# Mutating a nanobody against a uL30 family ribosomal protein

The surface covered by this nanobody combines helices, a short stretch of strand and neighbouring loops, with hydrocarbon side chains lying among charged and polar ones. It belongs to a uL30 family ribosomal protein from Candidatus Parvarchaeota, and the sequence used may be only one domain.

Target sequence: MEKICAVRIRSIIRANASVRRAVVALNLKKQNNCVILDKNPAIIGLLRQSEGVVTYGELNKETAAKLIGRALKQRGKKVEDLNAFIDSFFEGNAKLQDIGLKNLFRMHPPRGGFGRKGKSVPFKAGGSIGYRKEKINELLNRMM

Starting nanobody (VHH, 112 residues): EVQLVESGGGLVQAGGSLRLSCVASGINIENVLMAWYRQPPGNERDWVATIFEDYIRYADSVKGRFTVSRDNAKNTLYLQMNSLEPEDTATYYCWDRYEQIWGQGTLVTVSS

Predicted complex (target, then binder):
Amino acid sequence: MEKICAVRIRSIIRANASVRRAVVALNLKKQNNCVILDKNPAIIGLLRQSEGVVTYGELNKETAAKLIGRALKQRGKKVEDLNAFIDSFFEGNAKLQDIGLKNLFRMHPPRGGFGRKGKSVPFKAGGSIGYRKEKINELLNRMM
Amino acid sequence: EVQLVESGGGLVQAGGSLRLSCVASGINIENVLMAWYRQPPGNERDWVATIFEDYIRYADSVKGRFTVSRDNAKNTLYLQMNSLEPEDTATYYCWDRYEQIWGQGTLVTVSS
């Protein structure tokens, strides 16, 4: 099953009600927080509504393992076989609760900053916000 | 611990109606994005509907026939299914996006 990772990278203080609601629905109330989501039209709709403050894309297993591994270490938790868990998680057969985690990952600001045009311009135009396909994985690695 | 318990499935004639219920515990459904999925026999699980506050979205295949709603006092999510067709035959699952819990589901069979 395809997974999306979404990160809120801009403040919502000046955002309209629609954007703020989408951010709440996605559980992205704090800046630099990341969530892992199933790819479906409702989730994509919320991501599009919040793309002025959120960036997102398709999460791969390698980056997922790093994210989850980091969260486990931070919480003093262990998993016997992380790679087997990641396989089951992507299949929809395992959940983060099974290993003592919530679907919420607190990230650092990215090493190297954001795109050349900053945080108010879409990723595809050289900025940072909105859909970035598999490039979300590069960003996440710089935010760990 | 979060638990989701679906009920209300059964056998119904084409054109008929059913109302499914999902009773939640361990979370307050008012504050959480909730969804219905279904799995037809021998097929993949399909997204049906999502609700968060007044944000409500439906799969094209059920739009106009199905209505998702909730009763916050009972912490219960509903799926009202009208004008049922044989292709709506499936096991229906309530889903909390964050915990990704699959209960046993509730079977809906629509006969022609």

All structures and effects on binding described here were computed, not measured. Residues are numbered sequentially along each chain, without an antibody numbering scheme, and belong to the binder unless assigned to the target. Each variant was made from, and compared with, the best design up to that point, called the working design.

## p.Glu53Lys

Glu53, in CDR2, lay against target Arg21 and formed a salt bridge with it. The lysine variant was predicted to bind less strongly than the starting design and was dropped. No reliable pose emerged, so its contacts are unknown, although repulsion between lysine and arginine is a plausible cause.

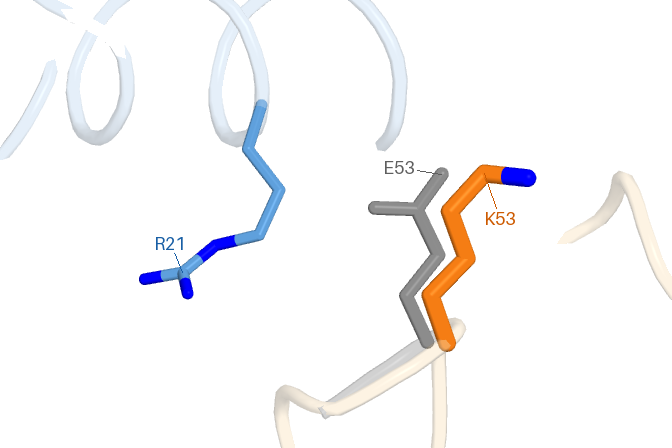
The p.Glu53Lys site beside target Arg21, with the old side chain gray, the new one orange and target residues blue. Throughout, dashed lines are the polar contacts of just the one model drawn; a bond that most other predictions lack is treated as absent in the text.

## p.Arg97Leu + p.Tyr98Arg

In CDR3, Arg97 hydrogen-bonded to the backbone of target Ala25 and touched target Leu26, Leu37 and Ile43, while Tyr98 rested on target Asn27. The model suggested that the pair left affinity much higher than before, and this became the working design.

Leu97 packed against target Leu26 and Leu37, whereas Arg98 only grazed target Asn27 and Asn103. Leucine probably suited these hydrocarbon neighbours better than a charged group, which is costly to take out of water, but this variant could not divide the credit.

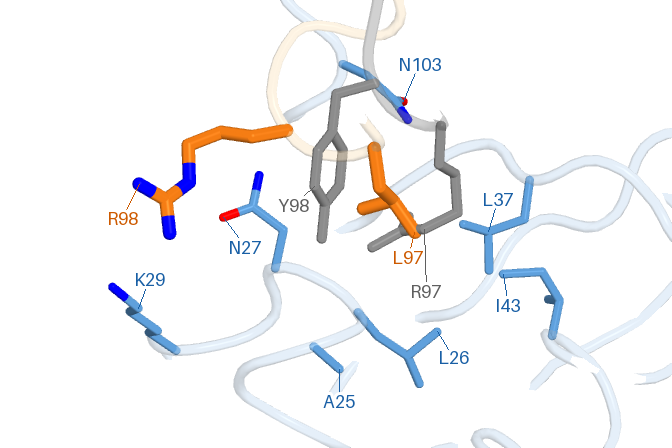
The p.Arg97Leu + p.Tyr98Arg sites with target Ala25, Leu26, Asn27, Leu37, Ile43 and Asn103.

## p.Phe52Leu

Phe52, in CDR2, spanned Arg21, Val24 and Ala25 on a target helix. With leucine there, predicted affinity fell sharply, so phenylalanine stayed. Leu52 reached only target Ala25, and Tyr55 lost its hold on target Ala42. New CDR3 contacts apparently could not make up for the missing ring.

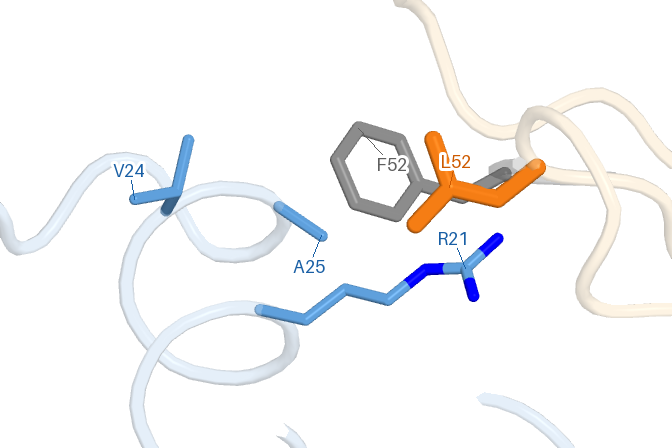
The p.Phe52Leu site with target Arg21, Val24 and Ala25.

## p.Ile101Phe

Ile101, in CDR3, touched target Gln97 in the working design. Once phenylalanine was introduced, the modelled interaction strengthened, and the mutation was carried forward. Phe101 lay against target Lys95. An aromatic face can accommodate both the carbon chain and the charge of a lysine, which may explain the gain.

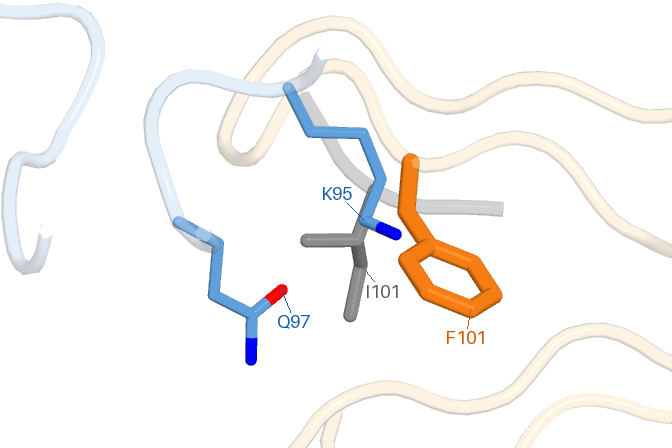
The p.Ile101Phe site with target Lys95 and Gln97.

## p.Arg98His + p.Phe101Trp

Arg98 brushed target Asn27 and Asn103, and Phe101 leaned on target Lys95. Set against the working design, this variant was computed to be a roughly equivalent binder and was not adopted. His98 touched target Asn27 and hydrogen-bonded to the backbone of target Val24, while Trp101 met target Gln97. Either both mutations were tolerated or their effects cancelled.

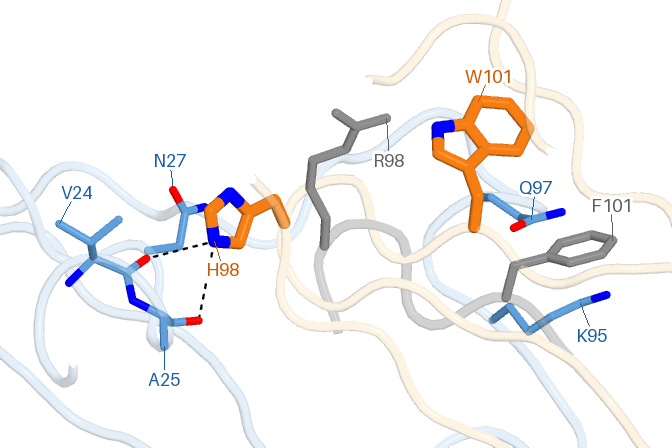
The p.Arg98His + p.Phe101Trp sites with target Val24, Asn27, Lys95 and Gln97.

## p.Leu33Ile

Leu33, in CDR1, contacted target Ala25. The isoleucine variant was predicted to bind about as strongly as the working design, which kept leucine. Ile33 additionally reached target Leu26 and Leu46, but the salt bridge from Asp54 to target Arg21 disappeared. More contacts did not amount to a better design.

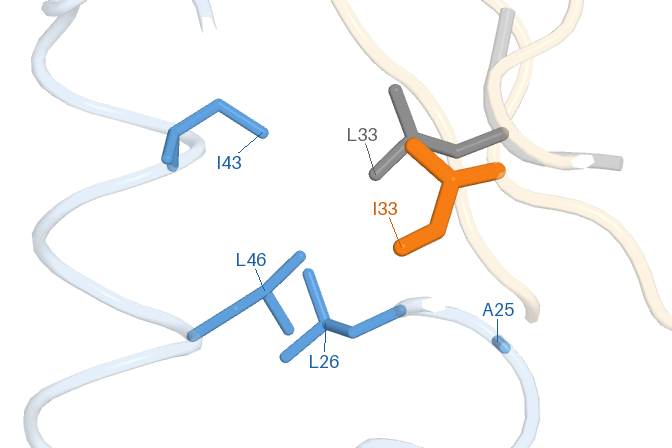
The p.Leu33Ile site with target Ala25, Leu26, Ile43 and Leu46.

## p.Thr50Ile

Thr50, in CDR2, sat against target Ala42. The model suggested that isoleucine left affinity about where it was, so threonine remained. Ile50 kept that contact and added target Ile43. Both side chains branch at the beta carbon and may have filled the space similarly.

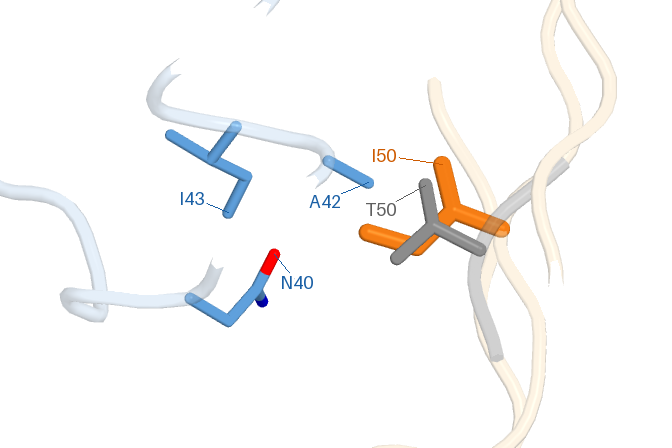
The p.Thr50Ile site with target Asn40, Ala42 and Ile43.

## p.Phe101Leu

The Phe101 ring rested on target Lys95. As a result of its replacement by leucine, predicted affinity decreased, and the variant was discarded. Leu101 still touched the same lysine. Since isoleucine had also fared worse than phenylalanine, a flat ring seemed to offer more here than hydrophobicity alone.

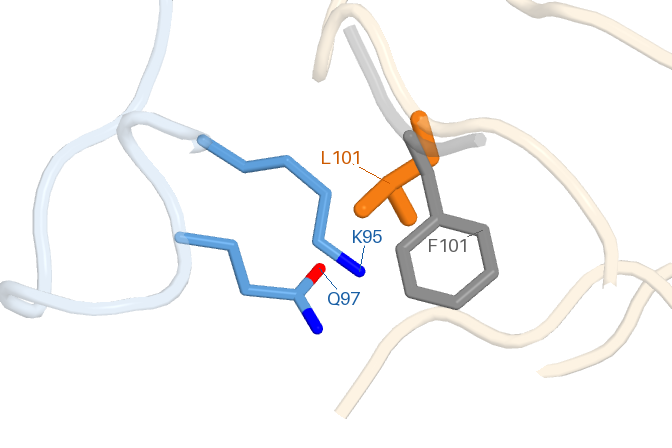
The p.Phe101Leu site with target Lys95 and Gln97.

## p.Asp54Leu + p.Trp95Glu

Asp54, in CDR2, formed a salt bridge with target Arg21, while Trp95, in CDR3, had no consistent partner. Once both were mutated, the modelled interaction weakened, and neither mutation was kept. Leu54 made no lasting contact, and Glu95 brought a negative charge close to target Asp38. Repulsion, the lost bridge or both could have been responsible.

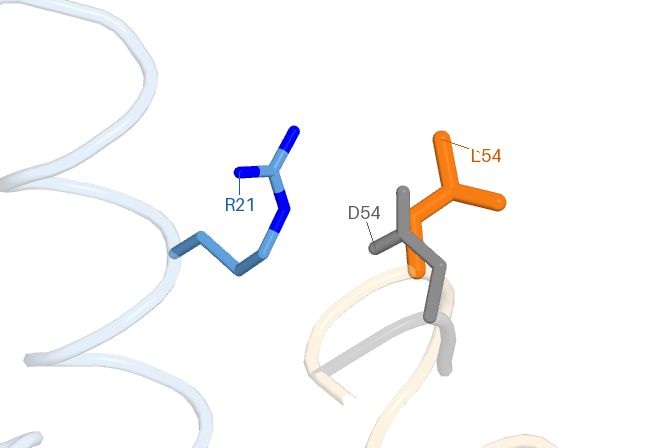
The p.Asp54Leu site with target Arg21.

## p.Phe52Asn

Phe52 covered target Arg21, Val24 and Ala25. The asparagine variant was computed to be a far weaker binder than the working design and was rejected. Asn52 scarcely reached target Ala25, and Leu97 lost target Leu37. A small polar amide was probably unable to bury this face of the helix.

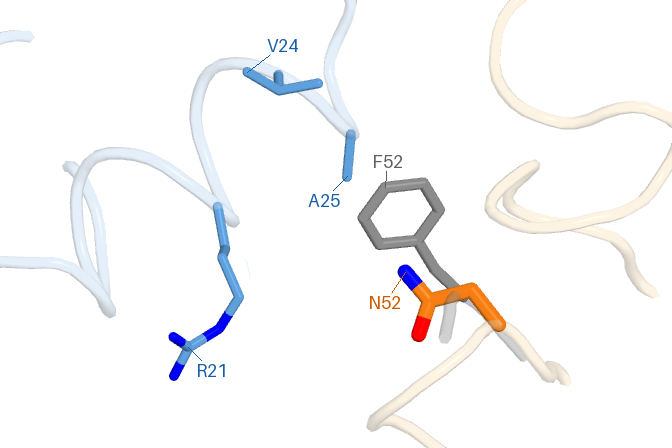
The p.Phe52Asn site with target Arg21, Val24 and Ala25.

## p.Phe101Arg

Here arginine replaced the ring that lay on target Lys95. The variant was predicted to bind much less strongly, so Phe101 stayed. Arg101 only skimmed target Gln97 and Asp98, and the pose shifted, separating Trp47 from target Asn40 and Tyr55 from target Ala42. Losing the ring while adding positive charge near a lysine may have unsettled the wider interface.

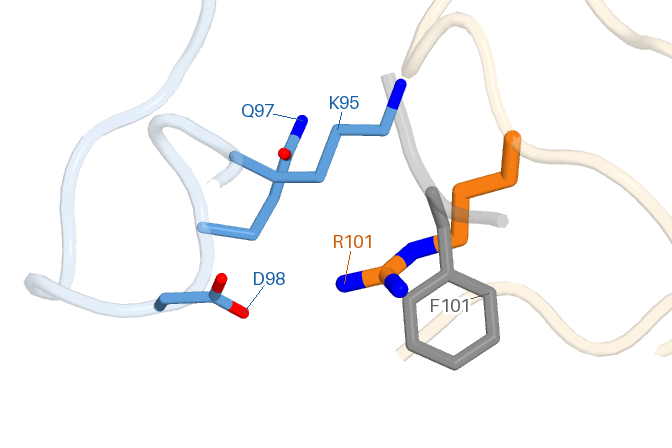
The p.Phe101Arg site with target Lys95, Gln97 and Asp98.

## p.Phe52Leu with Phe101 present

Leucine again replaced Phe52 over target Arg21, Val24 and Ala25, now in a design carrying Phe101. The model suggested that this left affinity lower than before, and the working design stood. Leu52 touched target Arg21, Ala25 and Leu46 but missed target Val24. Fuller packing might explain why the loss was milder than in the earlier leucine variant.

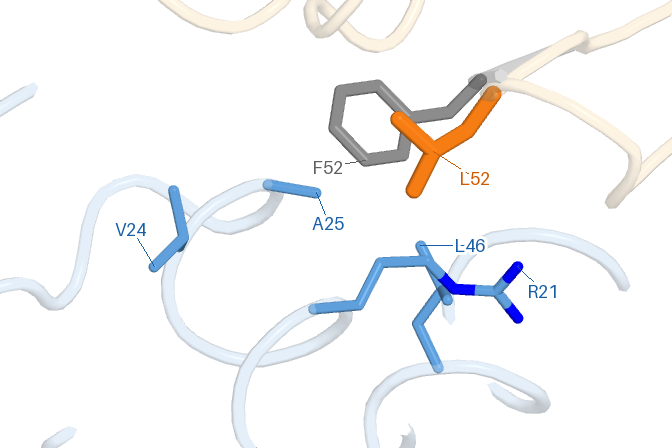
The p.Phe52Leu site with target Arg21, Val24, Ala25 and Leu46.

## p.Gln100Leu

Gln100, in CDR3, hydrogen-bonded to the backbone of target Ile36 and to target Asn103, which it also packed against. With leucine in its place, predicted affinity increased, giving a new working design.

Leu100 nestled against target Ile36, Phe89 and Asn103. Elsewhere, Trp95 gained a hydrogen bond to target Asp38 and Val2 a backbone bond to target Gln97, while Leu97 lost target Leu37. Burying nonpolar surface was probably worth more than glutamine's hydrogen bonds, which water can readily replace.

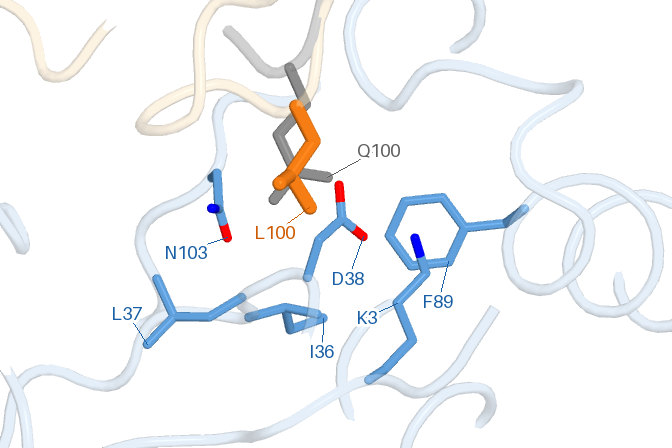
The p.Gln100Leu site with target Ile36, Leu37, Phe89 and Asn103.

## p.Tyr55His

Tyr55, in CDR2, touched target Arg21, Ala42 and Leu46 and hydrogen-bonded to that alanine's backbone. Once histidine was introduced, the modelled interaction weakened, so tyrosine was retained. His55 contacted and hydrogen-bonded to target Arg21 alone, and the Asp54 salt bridge was lost. The smaller ring appeared too short to span both target helices.

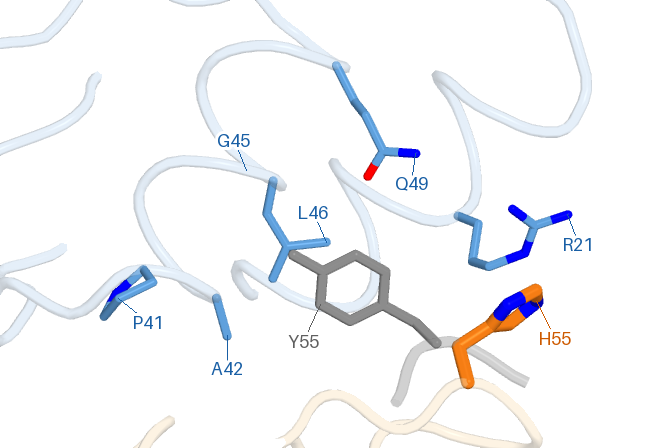
The p.Tyr55His site with target Arg21, Ala42 and Leu46.

## p.Leu97Arg

Leu97 now packed against target Ile43, and this mutation restored the starting arginine. The variant was computed to be a weaker binder than the working design and was set aside. Arg97 touched target Leu37 and made a backbone hydrogen bond to target Asn103, while Glu99 lost its contacts with target Lys102 and Asn103. This isolated reversal suggested that leucine had supplied at least part of the earlier paired gain.

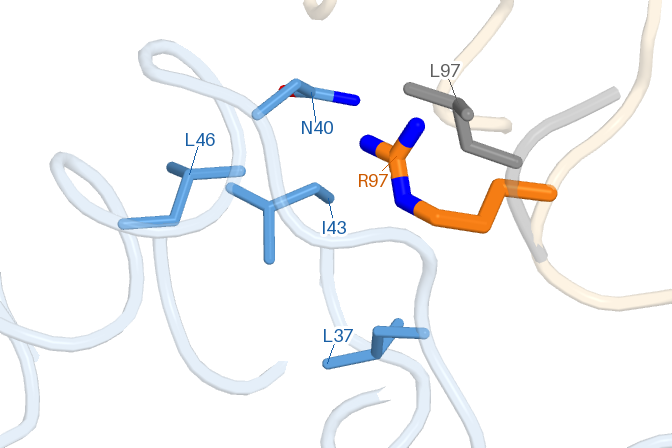
The p.Leu97Arg site with target Leu37, Asn40, Ile43 and Leu46.

## p.Asp54Ser

Asp54 paired with target Arg21 through a salt bridge. The serine variant was predicted to bind about as strongly as the working design and was not taken forward. Ser54 hardly met the arginine, while framework Arg45 gained contacts with target Glu91 and Gly92. The bridge thus seemed dispensable, casting more suspicion on Glu95 in p.Asp54Leu + p.Trp95Glu, although leucine at 54 was never tried alone.

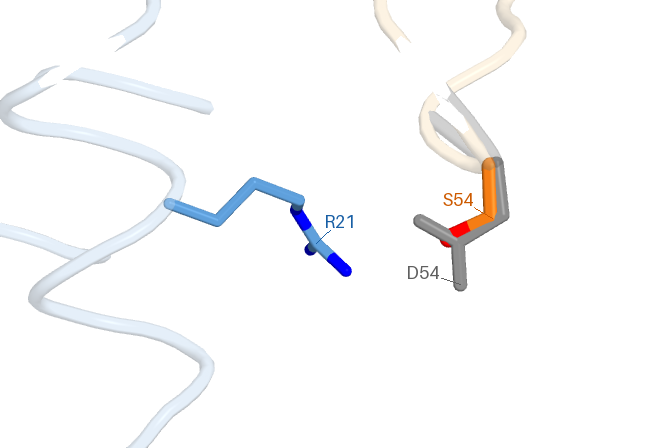
The p.Asp54Ser site with target Arg21.

## p.Arg57Ile + p.Glu99Gln

Arg57, in CDR2, lay on target Ala42. Glu99, in CDR3, touched target Lys102 and hydrogen-bonded to the backbone of target Asn103. The model suggested that the pair left affinity lower than before, and both original residues stayed. Ile57 barely reached target Ala42, Gln99 moved to target Gln97, and Leu97 lost target Ile43. Either the shorter side chain at 57 or the lost charge near the lysine might have mattered.

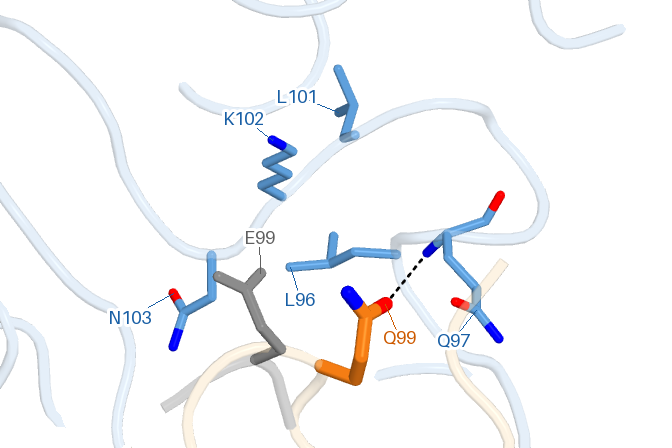
The p.Glu99Gln site with target Gln97, Lys102 and Asn103.

## p.Phe52Asn + p.Trp95Met

Phe52 lay across target Arg21, Val24 and Ala25, and Trp95 hydrogen-bonded to target Asp38. As a result of the two mutations, predicted affinity dropped steeply, and the working design was unchanged. Asn52 made only glancing contact with target Ala25, as did Met95 with target Asp38. Asparagine alone had already caused a large loss, so the effect of methionine remained unclear.

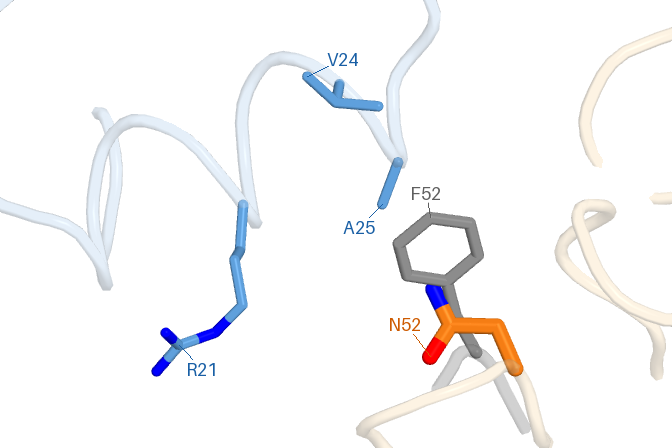
The p.Phe52Asn site with target Arg21, Val24 and Ala25.

## The resulting design

The best design carried p.Arg97Leu + p.Tyr98Arg + p.Gln100Leu + p.Ile101Phe, all in CDR3. It was predicted to bind far more strongly than the starting nanobody, with a confidently modelled interface.

Final sequence: EVQLVESGGGLVQAGGSLRLSCVASGINIENVLMAWYRQPPGNERDWVATIFEDYIRYADSVKGRFTVSRDNAKNTLYLQMNSLEPEDTATYYCWDLRELFWGQGTLVTVSS

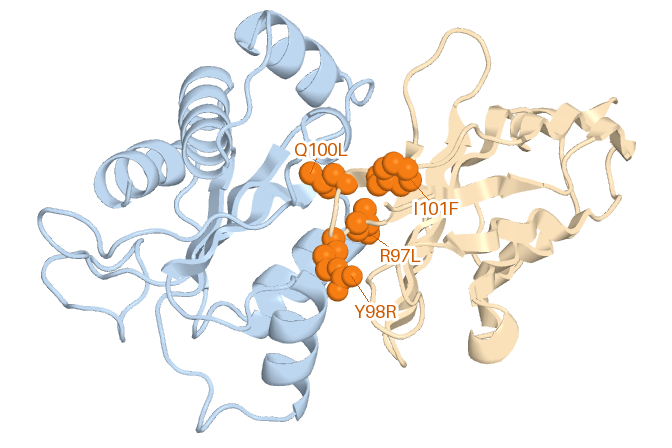
The whole final complex, with the target pale blue, the binder pale orange and the mutated side chains as orange spheres.

## What this target wants from a binder

The predictions favored aromatic rings at three positions: Phe52 over target Arg21, Val24 and Ala25, Tyr55 reaching from target Arg21 to Ala42 and Leu46, and Phe101 against target Lys95 and Gln97. They favored leucine at 97, beside target Ile43, and at 100, against target Ile36 and Phe89. Framework Tyr37, Trp47 and Trp102 also contacted the target but were never varied.

Isoleucine at 33 or 50 and serine at 54 made little predicted difference, and no preference was isolated at 57, 95, 98 or 99. The models argued against smaller side chains at 52 and 55, aliphatic ones at 101, and positive charge at 53, 97 or 101. More tentatively, they discouraged an acid at 95, near target Asp38. Overall, they favored well-fitted rings and nonpolar packing over simply adding contacts or hydrogen bonds.